Q: The target is Enhancer of translation termination 1 (ETT1) from Yarrowia lipolytica: MAKRPLGLNKANKSKKKKLDSAEKAEKAVAKEISPENDESAEPAPALTLDADEEDDMGQLESLYKNWTSSERDSPRILHGVVHECDSLLQKAKGEGLPARFHEIYAASLLDLAEFADKKKPVKKKKVKSDDVAPETSDMFVDAALERVETGLEQYPEDAGLLFVKSRALKQDIDEKMSAVSKEERKETAKKMISQLNKILEVFKLAQKHASTVTPAQLDVVEELIELSGALESVVKQSDISETTLVACEKFYNEILASEKDENTVKKAHRGVGTCKMIVADSLLDLLDDDDEDNDDTVELAKKNLKAAIEHFQKSETDEDGEFMVTLAETMIQYGNLFETESDDQKKWYGEAVKRLRQAQRLGVGKYDEMILELEDD

The starting design is a 98-residue minibinder: SKERIRELMKKLLKLMERIEQLAEKIEELAKEGDPETVRELALKIQELEYRLMLLAFKILRLKRHGSPEEVEELEQEIERLEDEIQKLEEELEQLSKE

Backbone model:
């Protein structure tokens, strides 16, 4: 059975992923080349730790808001936030600061890791304390983890700190995988796969203590799904990866049952749809040309793809061309499982064409040749 | 053994259809039922879907290499899942009468 006779190739997703990585690397190199260049040439705030704690945190919140409301492409803002955090920390001697202080500090360190150089698979330099400034991405992640744990010692149930912890733990897996030699990659990946569900449990604990979860906070769950797939490709032991995938889908369904914010609900629908699409892909990868029982496996894949489409449709917007392409690709995969030129295949190819045209009108991709091929039969 | 694995997959697919029917009944119950009861039933159905999907992967992995002991374990798990589904079907039928 041909798996992808018609449809969007993964090159579009690979090109987007590669572009994002190159953009981050460029910005990180520009800042790492001049670590001694005074990024703190910005005027230091006239902030003292003898000031009212609300005024001190208000100033820190304002600095952090400048980062979070920006395009997040200038680490200079983050250096300002971290500098202010260091100043407050020094005045308070590291104790008695609110949970939100530790959250902002750790989150800013994690964001800075995206701009730092990666540690090569050689010796890893240990970050021991706040006395040593981070220089590589793994050192920033280690520092963020230390900050989070310091905050959790005083505020063990703080939702903000637990959300940042889940981000930091996920990022720490990325750093460990990038730091190991080719010979160690498979063994290291096996260890990291066993950590994925633990990271999800930290996220769930954060959500339990929070009044709401935001779409941005849910990005960690999506990243766990992506990381699970990446680690599985190294290890080729799919039952561990499948357990994580199913756990993430279950969690998204719990979000759908309890959350009311429209954007969070749409993000959860996209999460369930993505999990079901990946499950269908995994099932179809198990097909064997010599197996007379393939029809049952295809039927199960069809059930998952149909459910994925239904969830994706509940989260569809007129403004997200990238998502329209994702939905169209899923519809094409589903259509491919029907008999050639059947009414069902034509229906789903037609639905995919509608989304591809909409994505083109939004400036996302060029699909004229694909559309012609989908309509030619 | 290969025939037993084939029968497991067919039974699993039938159980998934029964779960879909339960989900439809819960949507109808949600129009007039207690919201907490509906939420609890929805979560039970999703747990069953979770267990069925994991079992599907186990069945597919054992298709060529399954031992009689491993196949028997999967057969027993399918029977437990069917019993749980049947109990949930009976619970929803009772709620529909009320």
């Amino acid at each position: 059975m041909a798996k992808r006779p018609l449809g969007l190739n993964k090159a579009n997703k690979s090109k987007k992923k590669k572009l994002d990585s190159a953009e981050k690397a460029e910005k990180a190199v520009a800042k790492e080349i001049s670590p001694e260049n005074d990024e703190s040439a910005e005027p230091a705030p006239a902030l003292t730790l003898d000031a009212d704690e609300e005024d001190d945190m208000g100033q820190l919140e304002s600095l952090y808001k400048n980062w979070t409301s920006s395009e997040r492409d200038s680490p200079r803002i983050l250096h300002g936030v971290v500098h202010e955090c260091d100043s407050l920390l020094q005045k308070a001697k590291g104790e008695g600061l609110p949970a939100r202080f530790h959250e902002i500090y750790a989150a800013s360190l994690l964001d800075l890791a995206e701009f730092a150089d990666k540690k090569k698979p050689v010796k890893k330099k240990k970050v021991k304390s706040d006395d040593v400034a981070p220089e590589t991405s793994d050192m920033f992640v280690d520092a963020a983890l230390e900050r989070v744990e310091t905050g959790l010692e005083q505020y063990p149930e703080d939702a903000g700190l637990l959300f940042v912890k889940s981000r930091a733990l996920k990022q720490d897996i990325d750093e460990k995988m990038s730091a190991v030699s080719k010979e160690e990659r498979k063994e290291t990946a096996k260890k990291m796969i066993s950590q994925l569900n633990k990271i999800l449990e930290v996220f769930k604990l954060a959500q339990k203590h929070a009044s709401t979860v935001t779409p941005a906070q849910l990005d960690v769950v999506e990243e766990l799904i992506e990381l699970s797939g990446a680690l599985e490709s190294v290890v080729k032991q799919s039952d561990i990866s499948e357990t994580t995938l199913v756990a993430c889908e279950k969690f998204y369904n719990e979000i759908l049952a309890s959350e009311k914010d429209e954007n969070t609900v749409k993000k959860a629908h996209r999460g369930v749809g993505t999990c079901k699409m990946i499950v269908a892909d995994s099932l179809l990868d198990l097909l064997d040309d010599d197996d007379e029982d393939n029809d049952d496996t295809v039927e199960l894949a069809k059930k998952n793809l149909k459910a994925a489409i239904e969830h994706f449709q509940k989260s569809e917007t007129d403004e997200d061309g990238e998502f329209m392409v994702t939905l169209a690709e899923t519809m094409i995969q589903y259509g491919n499982l029907f008999e050639t030129e059947s009414d069902d295949q034509k229906k789903w190819y037609g639905e995919a064409v509608k989304r591809l045209r909409q994505a083109q009108r939004l400036g996302v991709g060029k699909y004229d040749e694909m559309i012609l091929e989908l309509e030619d039969d | 053994s290969k025939e037993r694995i084939r029968e497991l997959m067919k039974k699993l697919l039938k159980l998934m259809e029964r779960i879909e029917q339960l989900a439809e009944k819960i949507e109808e119950l949600a129009k007039e039922g207690d919201p907490e009861t509906v939420r609890e039933l929805a979560l039970k159905i999703q747990e069953l879907e979770y267990r069925l999907m994991l079992l599907a992967f186990k069945i597919l992995r054992l298709k060529r290499h399954g031992s009689p002991e491993e196949v028997e374990e999967l057969e027993q798990e399918i029977e437990r899942l069917e019993d749980e589904i049947q109990k949930l079907e009976e619970e929803l039928e009772q709620l529909s009468k009320e």

Where do they meet?

A: Binder helices 1 and 2 lie against a mostly helical site, where the target's nonpolar V246, V279, L283, L286 and L300 sit among many charged residues. All structures and outcomes here are computed, not measured.

Q: Binder L13 and M16, in helix 1, both touch target L300, and L13 also meets target D296. If we introduce L13I and M16L, should we expect improvement?

A: No, expect no meaningful change. Isoleucine keeps both partners, while the shorter L16 only grazes target L300. The starting design remains the incumbent, the best so far, on which the next variant is built.

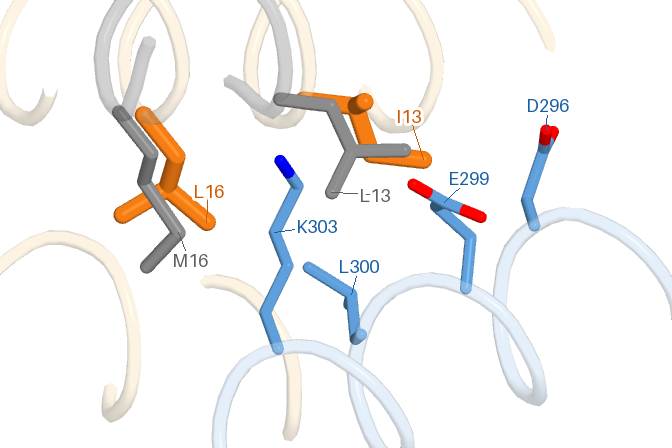
L13I and M16L near target D296, E299, L300 and K303, with old side chains gray, new ones orange and target residues blue. Here and below, any dashes link polar atoms that lie close in one sampled model; the text goes by what most predictions agree on, which may be fewer bonds.

Q: Suppose M16L, beside target L300, comes with A42S, at a helix 2 position without steady target contact. Is binding preserved, improved or reduced?

A: Slightly improved, by prediction, so both changes carry forward. L16 again only brushes target L300, and S42 finds no partner. Binder E49 gains a salt bridge to target K276, but it does so in the previous variant too, so the contacts don't explain the gain.

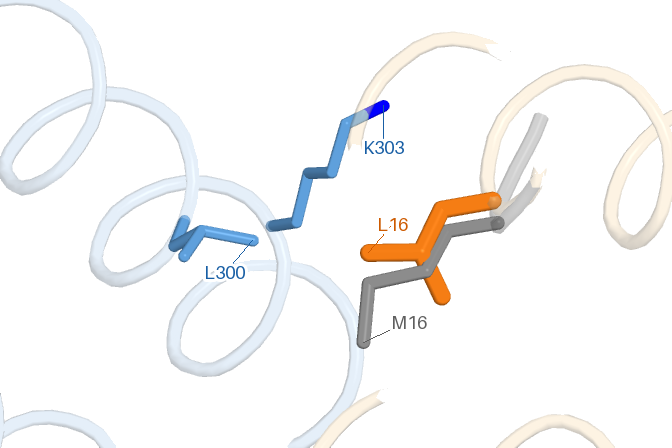
M16L beside target L300 and K303.

Q: Binder L43, in helix 2, rests against target E254, while S42 has no partner. Should I expect S42A with L43M to boost binding?

A: No, expect no change. M43 only skims target E254 and A257, and A42 stays out of contact. Flexible methionine seems to offer little over leucine here.

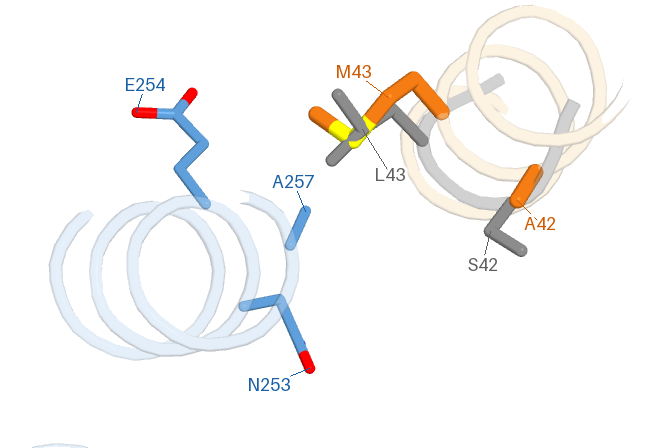
L43M and S42A with target N253, E254 and A257.

Q: My colleague thinks S42A with L43R, again replacing the leucine against target E254, binds more poorly than the incumbent. Is that true?

A: No, predicted binding is comparable. Arginine could in principle pair with that glutamate, but neither new residue holds a target contact.

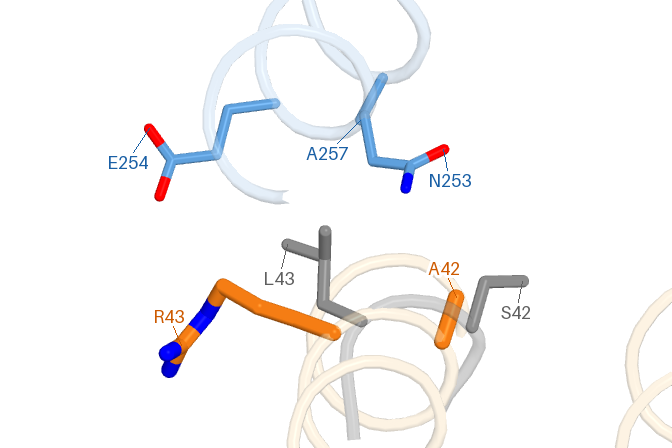
L43R and S42A with target N253, E254 and A257.

Q: Binder E49, in helix 2, has that salt bridge to target K276. Would S42A with E49Q improve the binder?

A: No, expect a slight decline. Neither new residue engages the target. Glutamine has glutamate's size without its charge, so the lost bridge is a plausible cause, though E49Q isn't tested alone.

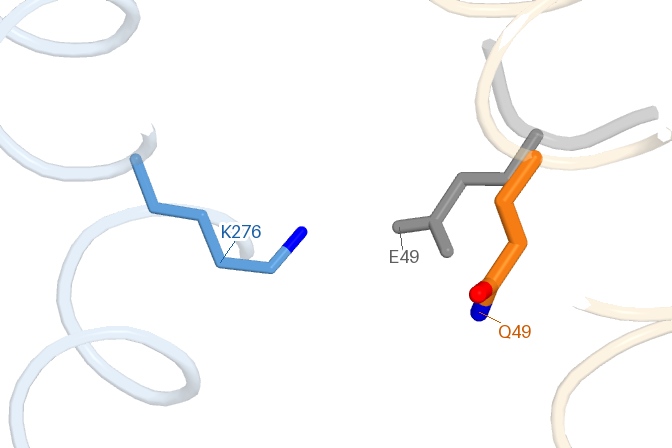
E49Q beside target K276.

Q: What happens to binding after S42M alone, replacing the serine that has no target partner?

A: It is predicted to improve slightly, making this the incumbent. M42 has no lasting contact either. Methionine favors helices more than serine does, which may steady helix 2.

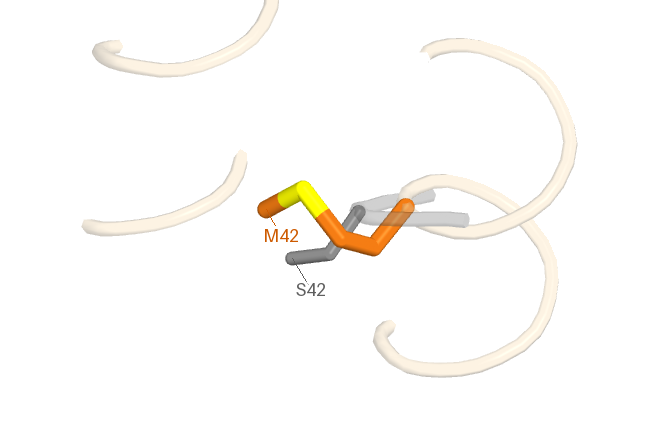
S42M, with no target residue close enough to draw.

Q: Is a boost likely from M42A with L43F, replacing that free methionine and the leucine against target E254?

A: No, expect about the same binding. A42 makes no contact and F43 only grazes target E254, so the ring apparently finds little surface to cover.

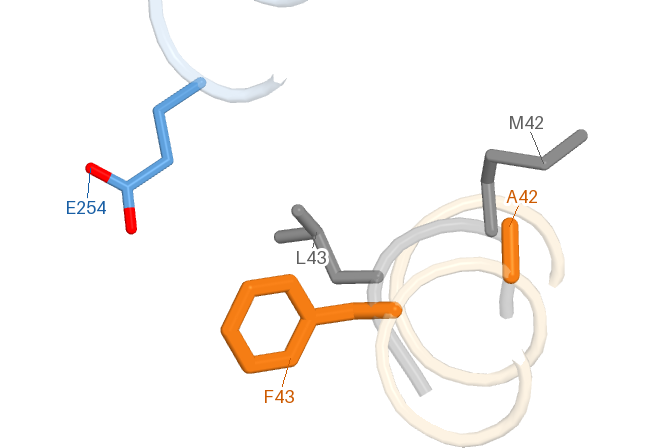
L43F and M42A with target E254.

Q: Neither M42 nor K58, in binder helix 2, steadily touches the target. Does M42A with K58R weaken binding, as my colleague suspects?

A: Yes, the prediction agrees. Neither replacement engages the target. Elsewhere some contacts form, while binder L13 loses target E299 and K303, but no clear cause emerges.

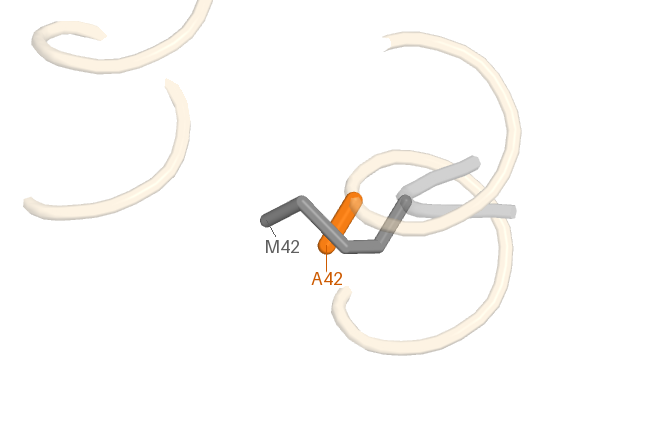
M42A, with no target residue near enough to show.

Q: Binder E40 and K44, also in helix 2, lack steady contacts just as M42 does. If we introduce E40R, M42A and K44R, should we expect improvement?

A: No, expect a decline. None of the three gains a partner, and the contacts leave the loss unexplained.

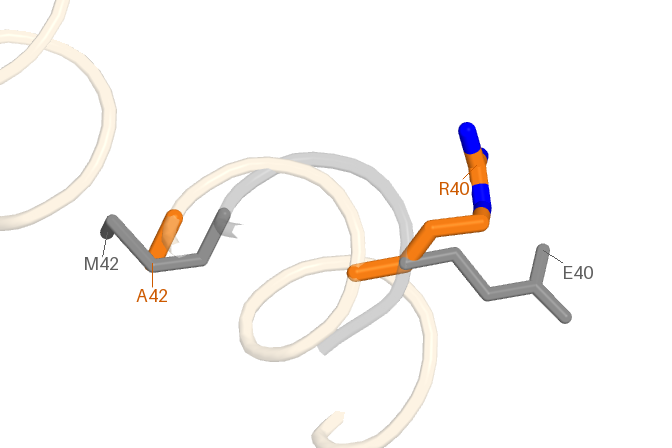
E40R and M42A, with no target residue in drawing range.

Q: Binder Q46, in helix 2, lies against target N253. Is binding preserved, improved or reduced by Q46H together with M42A at the noncontacting position?

A: Improved, in the prediction, and this becomes the incumbent. H46 meets the same asparagine, and A42 remains free. The ring may fit that spot well, but the changes arrive together and no new partner accounts for the gain.

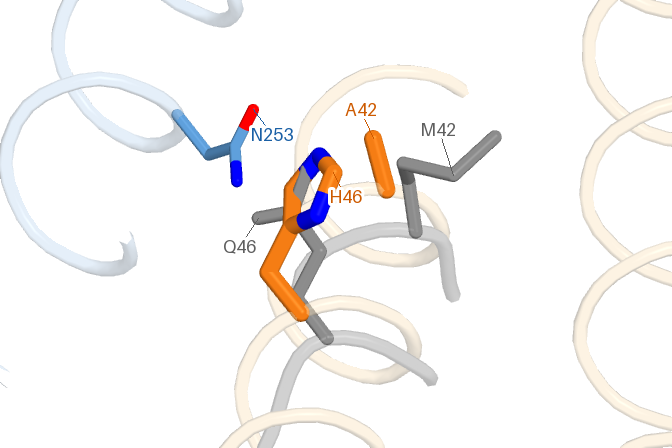
Q46H and M42A with target N253.

Q: Binder A23 and E24, in helix 1, have no steady partners, while H46 touches target N253. Should A23E, E24R and H46Q boost binding?

A: No, expect a decline. Q46 keeps target N253, and E23 and R24 stay unengaged. Binder L13 loses target E299, L300 and K303, and binder E17 comes near the like-charged target E299, suggesting that helix 1 sits less well.

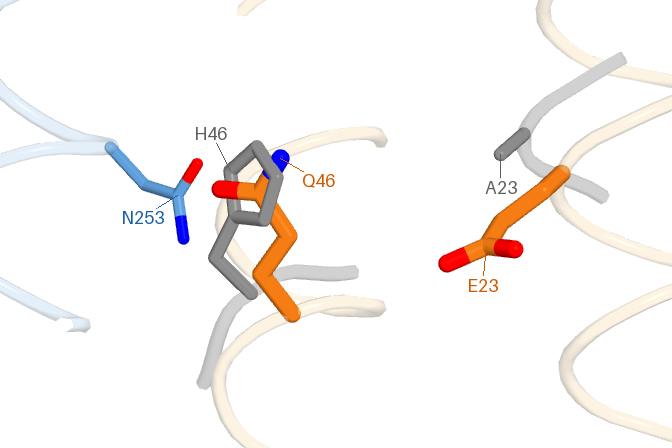
H46Q and A23E with target N253.

Q: Binder A56, in helix 2, just brushes target L300. My colleague thinks A56V, with H46Q beside target N253, binds more poorly. Your opinion?

A: Your colleague has the prediction on their side: it is far worse. V56 presses against target L300 and Q46 keeps its partner, but binder M9 and L13 lose contacts. Valine is bulkier and less suited to helices than alanine, and may disturb nearby packing, though losing histidine could contribute.

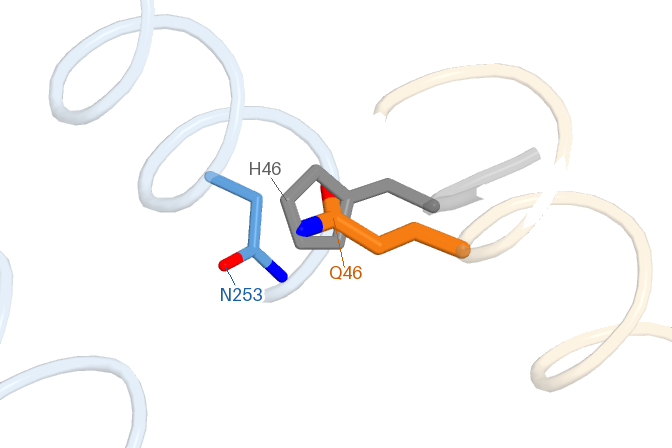
H46Q beside target N253.

Q: Binder M9, in helix 1, touches target D296. Would M9L, again with H46Q, improve the binder?

A: No, expect a decline. Both positions keep their partners, so their own contacts don't explain it. Elsewhere, binder R6 trades a salt bridge with target D293 for one with E292, and binder L43 and E47 lose some packing.

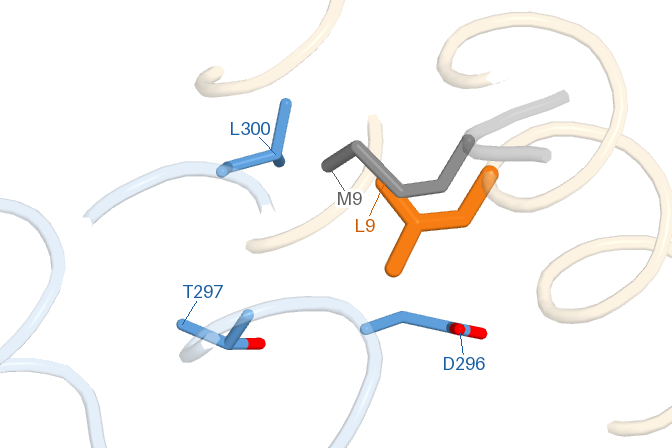
M9L near target D296, T297 and L300.

Q: In the incumbent, L43 lies against target E254 and A257. How does binding fare after L43I and H46Q?

A: It is predicted to fall sharply. I43 has no steady contact, although Q46 adds a hydrogen bond to target N253. Lost contact alone seems insufficient, since the L43R variant tolerates that. Isoleucine's branching next to the backbone may suit this helix poorly, adding to any cost of H46Q.

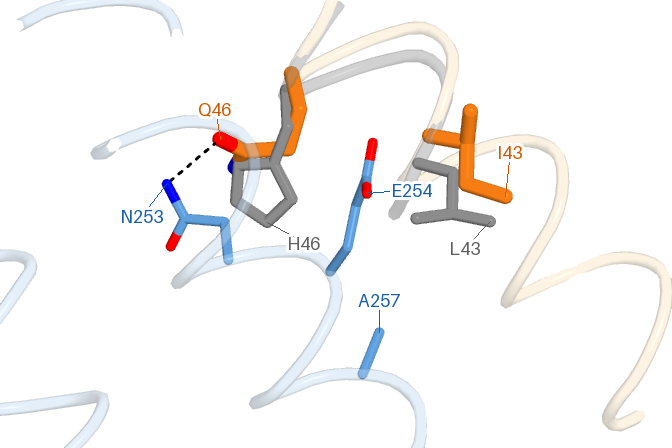
H46Q and L43I with target N253, E254 and A257.

Q: Binder M53, in helix 2, reaches target V246 and L300. Should I expect a boost from H46Q with M53V?

A: No, expect a decline. V53 touches target V279 instead, while Q46 stays against target N253. Valine is probably too short to span methionine's partners, though its effect isn't isolated.

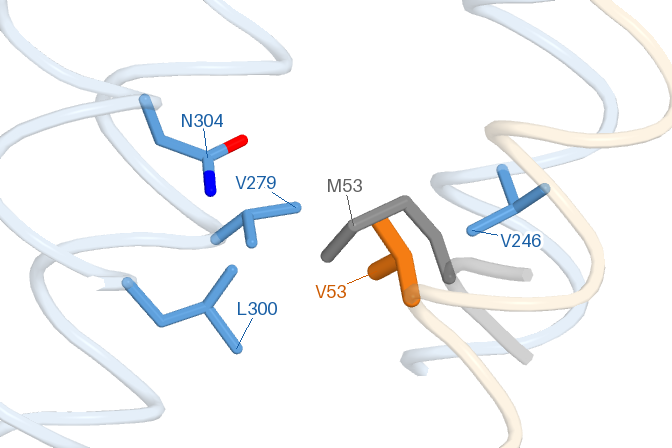
M53V among target V246, V279, L300 and N304.

Q: Binder L13 touches target D296, E299, L300 and K303. Is my colleague correct that L13F with H46Q binds more poorly than the incumbent?

A: No, it is predicted to bind slightly more strongly, and it takes over. F13 covers target D296, E299 and L300, and Q46 keeps target N253. The binder shifts, bringing its Y50 against target L245 and E249 while its E49 loses the bridge to target K276. Since the other variants carrying H46Q all decline, the broad aromatic ring is the likely source of the gain.

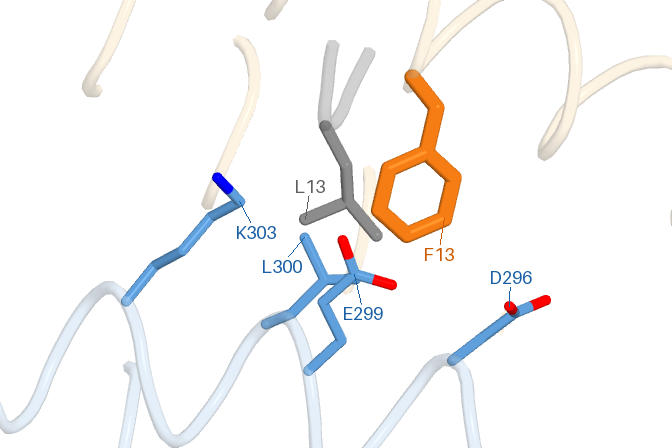
L13F near target D296, E299, L300 and K303.

Q: Binder M9 now only grazes target D296 and L300, which F13 covers along with E299. If we introduce M9F and F13L, should we expect improvement?

A: No, expect a large decline. F9 meets target D296 and T297, and L13 keeps target D296 and L300. The binder shifts again, and its Y50 loses target L245 and a hydrogen bond to the backbone of target C275. Moving the ring one helical turn may seat the binder less well, but the two changes can't be separated.

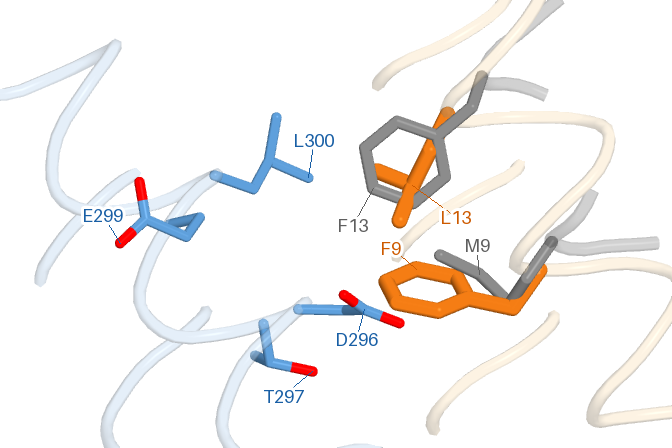
F13L and M9F with target D296, T297, E299 and L300.

Q: Which design is best overall?

A: The one that differs from the start only by L13F and M16L, with positions 42 and 46 back at their original residues. It is predicted to be far better than the start, with a confidently modelled interface.

Its sequence is: SKERIRELMKKLFKLLERIEQLAEKIEELAKEGDPETVRELALKIQELEYRLMLLAFKILRLKRHGSPEEVEELEQEIERLEDEIQKLEEELEQLSKE

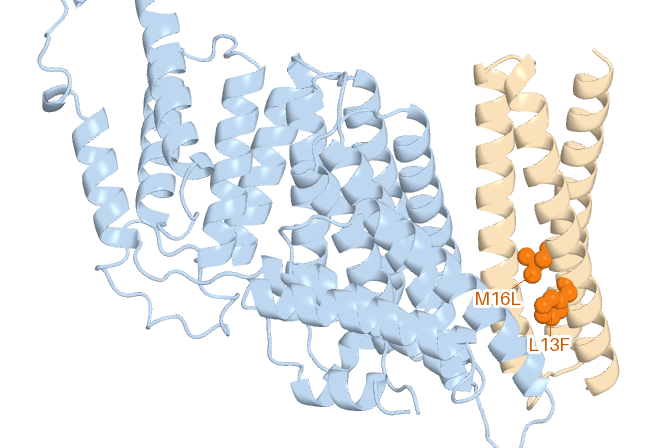
The final complex, with the target pale blue, the binder pale orange and the L13F and M16L side chains as orange spheres.

Q: What does this target want from a binder?

A: The predictions favor an aromatic ring at binder position 13, over target D296, E299 and L300, accompanied by leucine at 16. Helix 2 carries most of the interface with large side chains. Binder Y50 lies across target V246 and V279 and hydrogen-bonds to the target's C275 backbone. Binder M53 reaches target L300, and binder L54 and F57 together cover target I240, V279, L283 and L286. Leucine suits binder position 43, and glutamine or histidine at 46 can meet target N253.

Complementary charges surround this core: binder E47 pairs with target K250, binder K58 with target E242, and binder K63 and R64 with target D291. These pairs, like the roles of binder Y50, L54 and F57, are read from the final model and aren't tested individually.

The predictions disfavor variants with isoleucine at binder position 43, valine at 53 or 56, or a replacement for M9, though each comes with another change. Variants that add arginine where it finds no target partner bring no predicted gain.